The binding site on this MATH domain-containing protein from Bilateria posed a mixed chemical problem. A minibinder had to satisfy exposed backbone groups along β-strands, cover aromatic side chains and accommodate the charged residues around them.

Target sequence: MSRVPSPPPPAEMSSGPVAESWCYTQIKVVKFSYMWTINNFSFCREEMGEVIKSSTFSSGANDKLKWCLRVNPKGLDEESKDYLSLYLLLVSCPKAEVRAKFKFSILNAKGEETKAMESQRAYRFVQGKDWGFKKFIRRDFLLDEANGLLPDDKLTLFCEAVSI

Starting binder, 87 residues: GEYVFKDVSDDEYDKFEEKAIEIVRKKFEKIAKKEDYEIVDDMLGYKPDDQILKIILTYKDKNGNEKQFDYELTKKEIKKLLKEVRQ

A model of the two together, with the target as the first chain:
Amino acid sequence: MSRVPSPPPPAEMSSGPVAESWCYTQIKVVKFSYMWTINNFSFCREEMGEVIKSSTFSSGANDKLKWCLRVNPKGLDEESKDYLSLYLLLVSCPKAEVRAKFKFSILNAKGEETKAMESQRAYRFVQGKDWGFKKFIRRDFLLDEANGLLPDDKLTLFCEAVSI
Amino acid sequence: GEYVFKDVSDDEYDKFEEKAIEIVRKKFEKIAKKEDYEIVDDMLGYKPDDQILKIILTYKDKNGNEKQFDYELTKKEIKKLLKEVRQ
């Protein structure tokens, strides 16, 4: 758990009435992650545009936000049919919006993060909005056993996020 | 690999993002061929292992369905844009 830093001591005043003040602002930052393993991945029957959703998850920070991951094993449309698409969805949000920076990766057989893609900054989510990558990874690359991304025919997707 | 935006100020980054989005909007417009659409959002994505930048546009088609255009910036485009914003 992070600590709140102590405020600095004020400078010593040596003459006259001089107002000294300070301010400490802490931007609430919540880090969380989610690991999603899809077993028997090569047997997925989902066609172009069809989706598989993960279970909902939360950050554990009692912010009442619920997220899930969405994957399209054969892309969203004709242009992405040769790709797996991957999205982070804000399922429910008690506030008008939340901003989040996110990163997706695939865990290999050694549990190492590979093929990472991330948002460059925190981007705006509202309830029902997703962000992600229509062209996350090529299907032919993913399914090629030489690349080692489907050990025991399991696809393990890893999401790391920081909400503000 | 080195971080693409090393030594880039927040102002320079904002200019980079604006210019990159404009380039990608123009490419999308050529692909859409005057079909009814509305670009409603955008973001920058990054592949750290390959130092590849992506521009992701969210748009609404004529039926109001949200769709995505995913464009990968070339290394030449990145280099040119970085040079422009650092001057």

All structures and outcomes here were computed, and none has experimental support. Residues named with numbers up to 70 belong to the binder, and higher ones to the target.

In the starting model, the binder's first strand paired with the target's backbone at Glu118 and Gln120, while Met43 lay among Phe102, Ser119, Tyr123, Trp131 and Phe133. The first helix faced Arg121, and the third strand ran past Lys134. This design served as the initial reference.

The first round tested L44Y+K54E+Q68G. On the binder's three strands, Leu44 had paired with Gln120, Lys54 had reached Met117 and Lys135, and Gln68 had hydrogen-bonded to Tyr87, Gly132 and Lys134. The complex was predicted to form about as readily, so the reference stayed. Backbone bonds at 44 and 68 survived, while the side-chain bonds of 54 and 68 disappeared, suggesting that they were dispensable or offset by new contacts elsewhere.

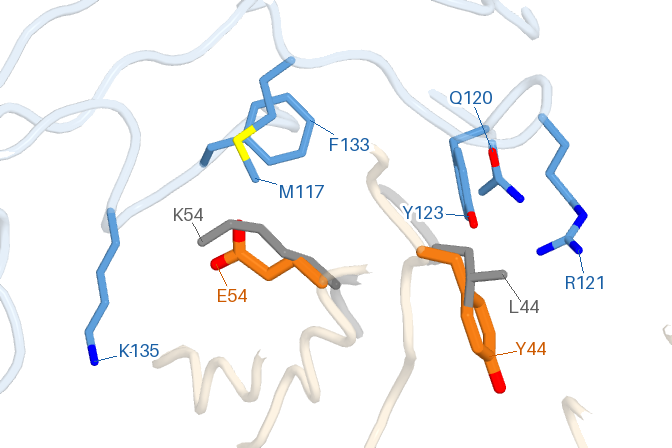
L44Y and K54E near target Met117, Gln120 and Lys135, with old side chains gray, new ones orange and target residues blue. Only one of the repeated predictions is pictured each time, with dashes for its possible hydrogen bonds; the text goes by what most predictions agree on, which may be fewer bonds.

D50N+Q68R+D70N altered loop residue Asp50, which grazed Lys115, along with Gln68 and its strand neighbor Asp70, which bonded to the Lys135 backbone. The variant was predicted to engage the target far less strongly than the reference and had no reliable placement. Each mutation made the binder more positive near target lysines, so repulsion was plausible.

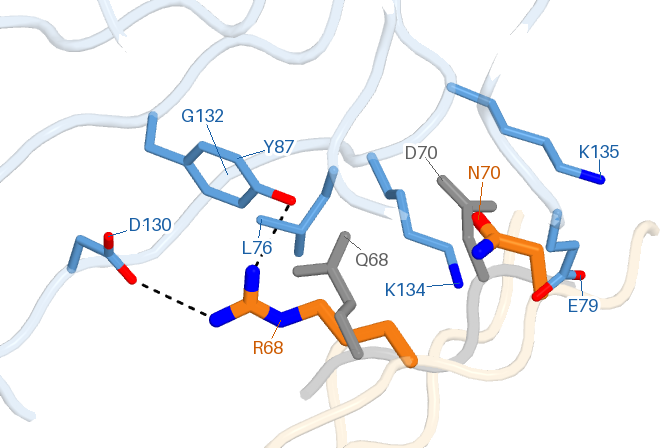
Q68R and D70N near target Tyr87, Lys134 and Lys135.

D42A changed a first-strand aspartate that only brushed Tyr123 and Trp131. It was a predicted improvement for binding and became the reference. Ala42 touched those rings just as lightly, and some contacts elsewhere vanished, so the contacts did not explain the gain. Removing a charge that was costly to shield from water may have helped.

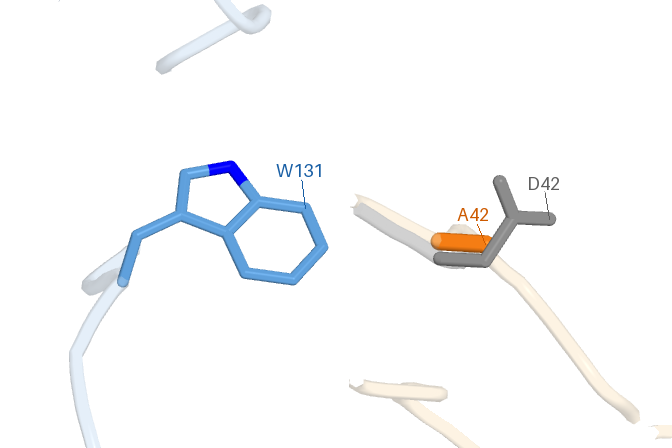
D42A beside target Trp131.

Next came Y13M+P48V+Q68I. Helical Tyr13 had rested against Gln120 and Arg121, loop residue Pro48 against Ala116, and Gln68 had bonded to Lys134. The predicted effect on complex formation was a gain, and all three were carried forward. Met13 kept Arg121, Ile68 leaned on Lys134, and Val48 formed a backbone hydrogen bond with Ala116. Valine has the amide hydrogen that proline lacks, so extended strand pairing probably contributed, although no mutation was isolated.

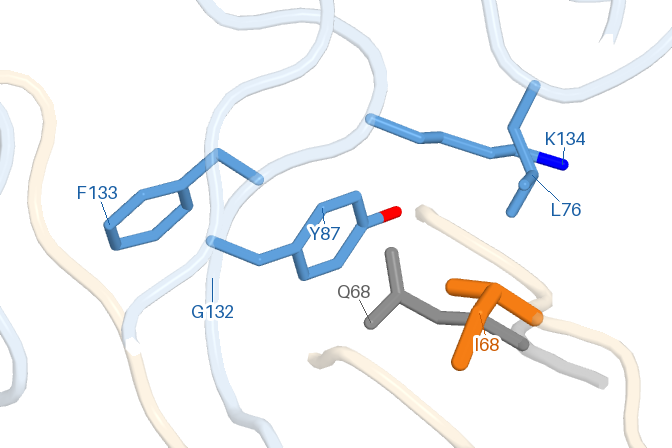
Q68I near target Tyr87, Phe133 and Lys134.

A42I+L44Y+G45R enlarged three first-strand residues: Ala42 near Trp131, Leu44 against Gln120, and Gly45, which skimmed Glu118 to Gln120 and Phe133. The complex was predicted to form far less readily, with no dependable arrangement. Tyr44 had been tolerated earlier, which pointed to crowding by isoleucine or arginine.

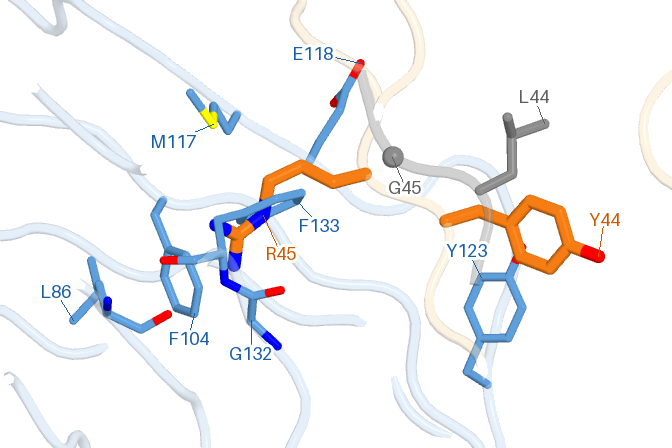
G45R and L44Y laid onto the earlier design's pose, near target Met117, Tyr123 and Phe133.

In M13Q+D41R+D70Y, the outgoing residues had touched Arg121, Trp131 and Lys134, respectively. Modelled engagement was far weaker than the reference's, and the binder found no settled position. Arginine at 41, on the first strand, may have been repelled by nearby Lys129, though either other mutation could have contributed.

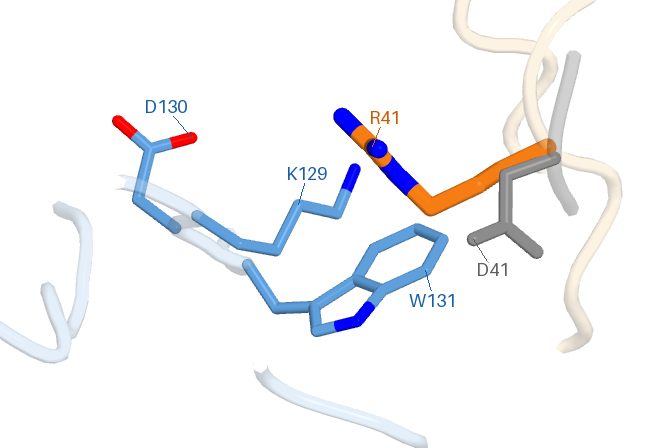
D41R laid onto the earlier design's pose, near target Lys129, Asp130 and Trp131.

Y46W replaced a first-strand tyrosine that paired with the Glu118 backbone and lay across Glu118 and Gln120. It was a large predicted setback. Trp46 retained the Glu118 contacts but lost Gln120, suggesting that the larger ring sat poorly in this version of the strand.

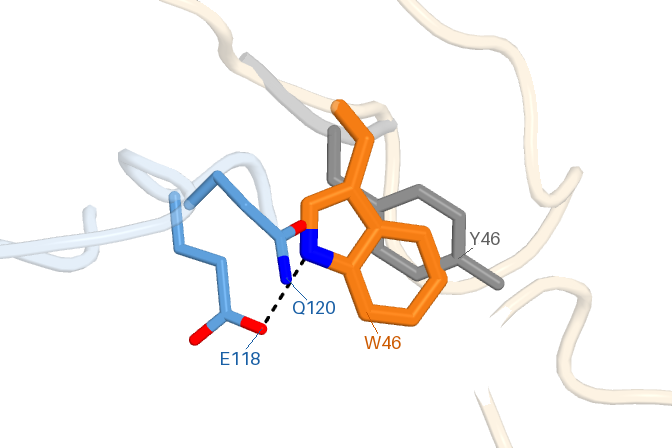
Y46W beside target Glu118 and Gln120.

D41E+L44A+K54A lengthened the acid against Trp131, trimmed the leucine on Gln120 and shortened a lysine now only loosely near Met117. The computed result was a loss. Glu41 gained a salt bridge with Arg124 and Ala44 kept its backbone bonds, but Ala54 lost touch with the target. Met13 also left Arg121, and the contact between Glu17 and Tyr123 thinned, so looser helix packing may have outweighed the new bridge.

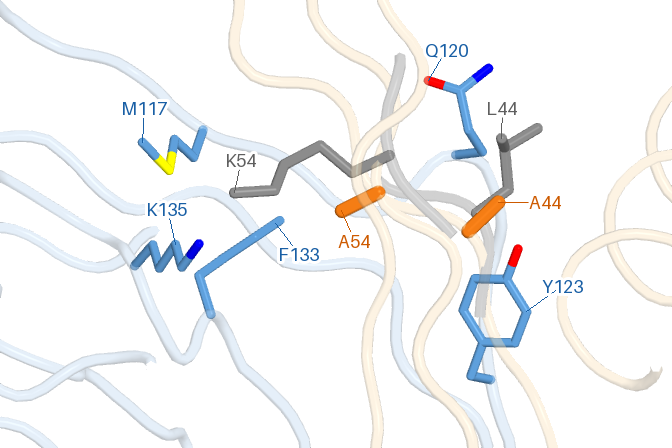
L44A and K54A near target Met117, Gln120 and Tyr123.

G45A+Y46W+K67R combined changes to the glycine near Phe133, the tyrosine across Glu118 and Gln120, and a third-strand lysine without a lasting target contact. The complex was predicted to form more readily, and this variant became the reference. Ala45 met Phe133, Trp46 covered both Glu118 and Gln120, and salt bridges joined Arg67 to Glu79 and Asp41 to Lys129. Since Y46W alone had fared badly, one or both companions evidently changed the balance, perhaps by filling a small gap or anchoring the third strand.

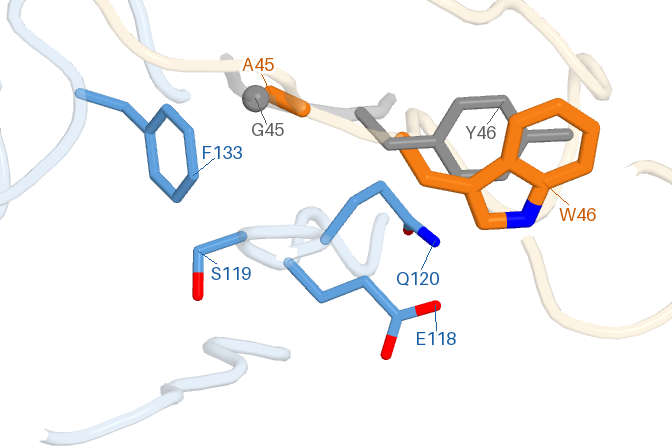
Y46W and G45A near target Glu118, Ser119, Gln120 and Phe133.

The following round tried D14E+A42S+D49T. Helical Asp14 had formed a salt bridge with Arg121, Ala42 had bordered Trp131, and loop residue Asp49 had bonded to the Lys115 backbone. Predicted engagement fell far below the reference's. Glu14 kept the bridge and Ser42 stayed marginal, but Thr49 lost the bond. That loss, or renewed polarity at 42, could have been responsible.

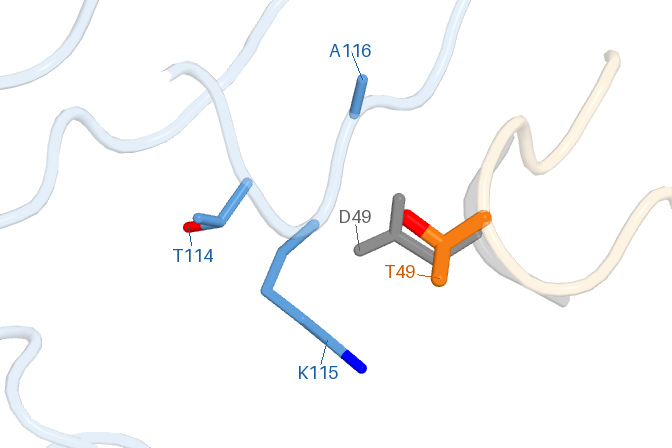
D49T near target Thr114, Lys115 and Ala116.

E17I+D41E+R67L changed helical Glu17, which held Arg121 and Tyr123, together with the residues bridging to Lys129 and Glu79. For binding, this was a large predicted setback, leaving the complex poorly defined. Isoleucine and leucine cannot form salt bridges, which probably left target charges without partners.

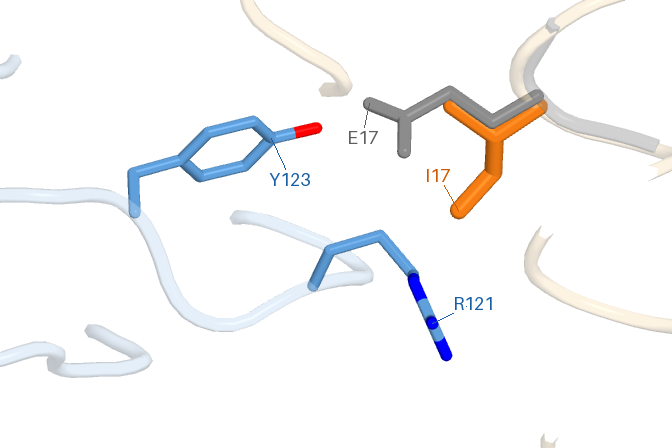
E17I laid onto the earlier design's pose, beside target Arg121 and Tyr123.

D14Y+D41M+K54Y put uncharged side chains in place of the acids paired with Arg121 and Lys129 and the lysine against Met117. The modelled consequence was a large loss. The replacements still touched those residues, but both salt bridges disappeared and the third strand lost contacts. Nonpolar contact apparently could not substitute for charge pairing.

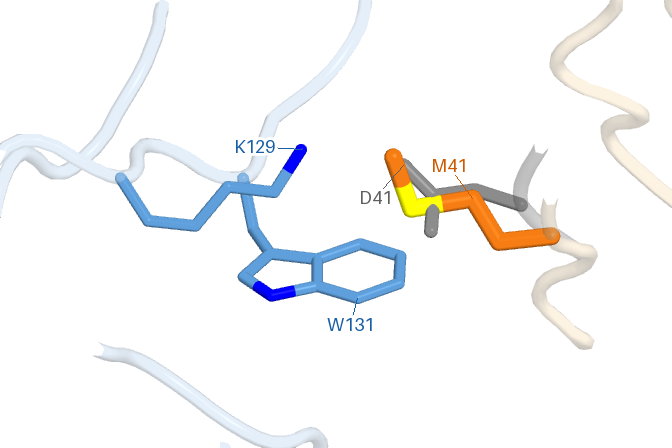
D41M beside target Lys129 and Trp131.

L44F+V48G+E66Y involved residues that made backbone bonds to Gln120, Ala116 and Lys134, respectively. The complex was expected to form far less readily, and its geometry was uncertain. Position 44 had accepted an aromatic ring before, so a more flexible loop at Gly48 or a bulky Tyr66 on the third strand seemed likelier causes.

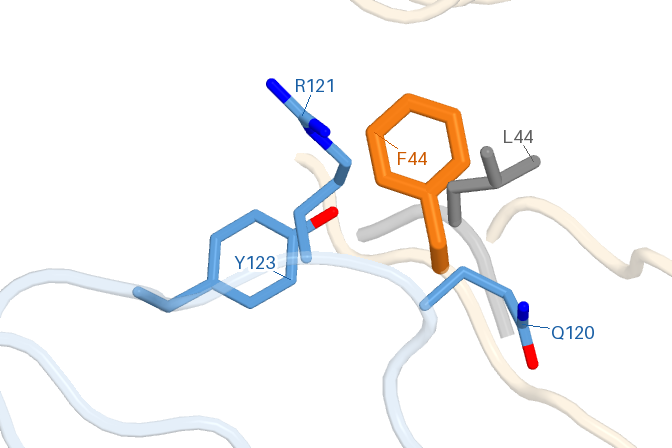
L44F laid onto the earlier design's pose, near target Gln120, Arg121 and Tyr123.

A42S+I56P+I68A changed the alanine near Trp131, second-strand Ile56 against Phe133, and Ile68, which lay along Lys134 and Lys135 and bonded to Glu79 through its backbone. The variant was predicted to engage far less strongly than the reference. Pro56 left the target, Ala68 kept only Lys134, and Ser42 remained peripheral. Besides the lost packing, proline may have disrupted the binder's own sheet.

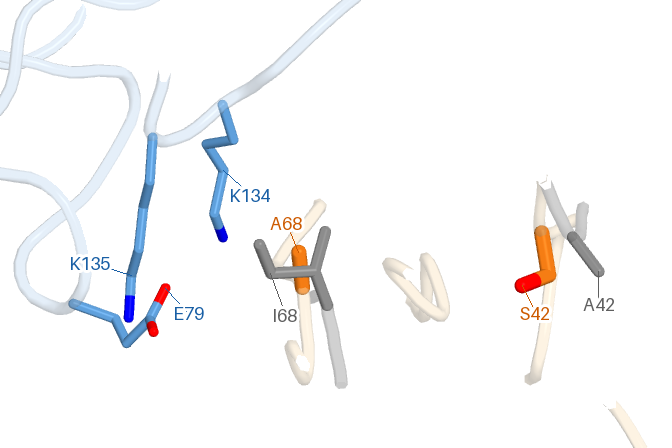
I68A and A42S, with target Glu79, Lys134 and Lys135.

D41E+M43L+I68L made conservative exchanges at the acid facing Lys129, the methionine in the aromatic pocket and the isoleucine along Lys134. Together they were a large predicted setback, with no trustworthy binding mode. Glu41 had appeared in a well-defined complex before, so branched leucine may have fitted poorly where flexible methionine had reached, although 68 could also have mattered.

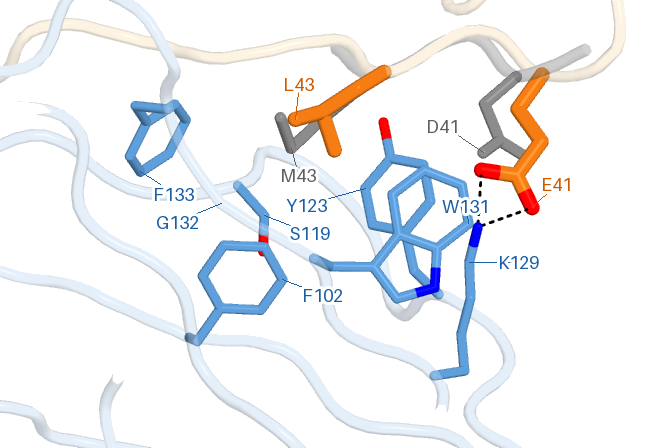
M43L and D41E laid onto the earlier design's pose, among target Phe102, Tyr123, Lys129, Trp131 and Phe133.

G1S+A42S+R67H altered the terminal glycine, loosely near Glu118 and Gln120, the alanine by Trp131 and the arginine paired with Glu79. The predicted effect was a large loss. Neither Ser1 nor His67 held the target, and contacts at 13, 43 and 46 thinned. The shorter, mostly neutral histidine probably could not sustain the bridge, while Ser42, still barely in contact, remained a suspect too.

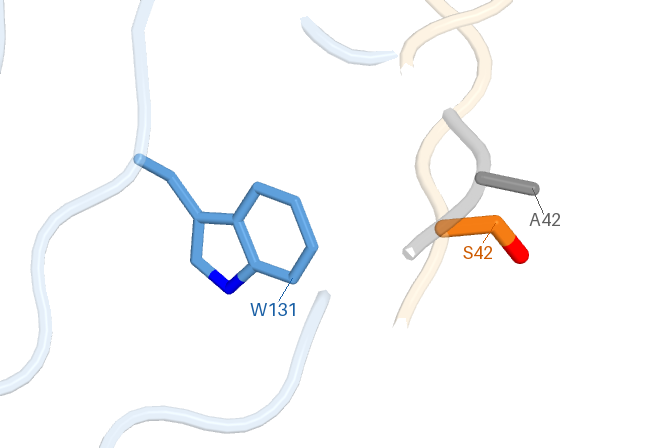
A42S beside target Trp131.

D14E+W46F+R67Q changed the partners of Arg121, of Glu118 and Gln120, and of Glu79. The complex was predicted to form less readily. Phe46 preserved the tryptophan's contacts, but Glu14 touched Arg121 without a salt bridge and Gln67 only skirted Asp77 and Lys134. Neighbors 66 and 68 lost backbone bonds, consistent with Arg67 helping to hold that strand in place.

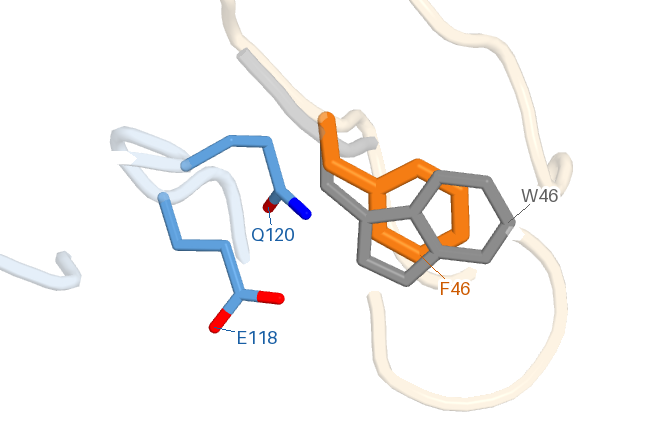
W46F beside target Glu118 and Gln120.

The best design was therefore the reference established in the ninth round, carrying Y13M+D42A+G45A+Y46W+P48V+K67R+Q68I. Its interface was modelled with confidence, and its predicted binding was far better than that of the start.

Final binder: GEYVFKDVSDDEMDKFEEKAIEIVRKKFEKIAKKEDYEIVDAMLAWKVDDQILKIILTYKDKNGNERIFDYELTKKEIKKLLKEVRQ

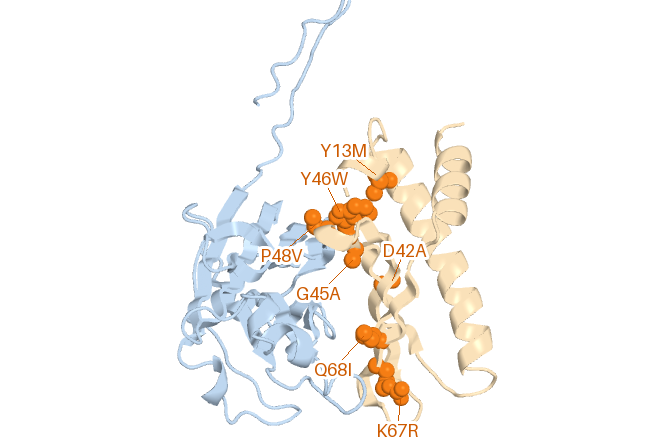
The whole final complex, with the target pale blue, the binder pale orange and side chains that differ from the start as orange spheres.

The predictions favored a binder strand whose positions 44, 46 and 48 paired with the target's backbone at Gln120, Glu118 and Ala116, with valine rather than proline at 48. The accompanying nonpolar contacts came from flexible Met43 in the aromatic pocket, small Ala45 and Ile56 against Phe133, and Ile68 along Lys134 and Lys135. An aromatic ring at 46 covered Glu118 and Gln120, but tryptophan was favored only alongside Ala45 and Arg67. Alanine at 42 was the only improvement shown in isolation.

Around that core, the models favored complementary charges: acids at binder positions 14 and 17 for Arg121, aspartate at 41 for Lys129, and arginine at 67 for Glu79, with Asp49 bonding to the Lys115 backbone. They disfavored variants that removed those pairings, added positive charge near the target's lysines, put bulk at 42 and 45 or serine at 42, or placed proline in the second strand. Those warnings came from combined mutations, so the blame on any single residue remained an inference.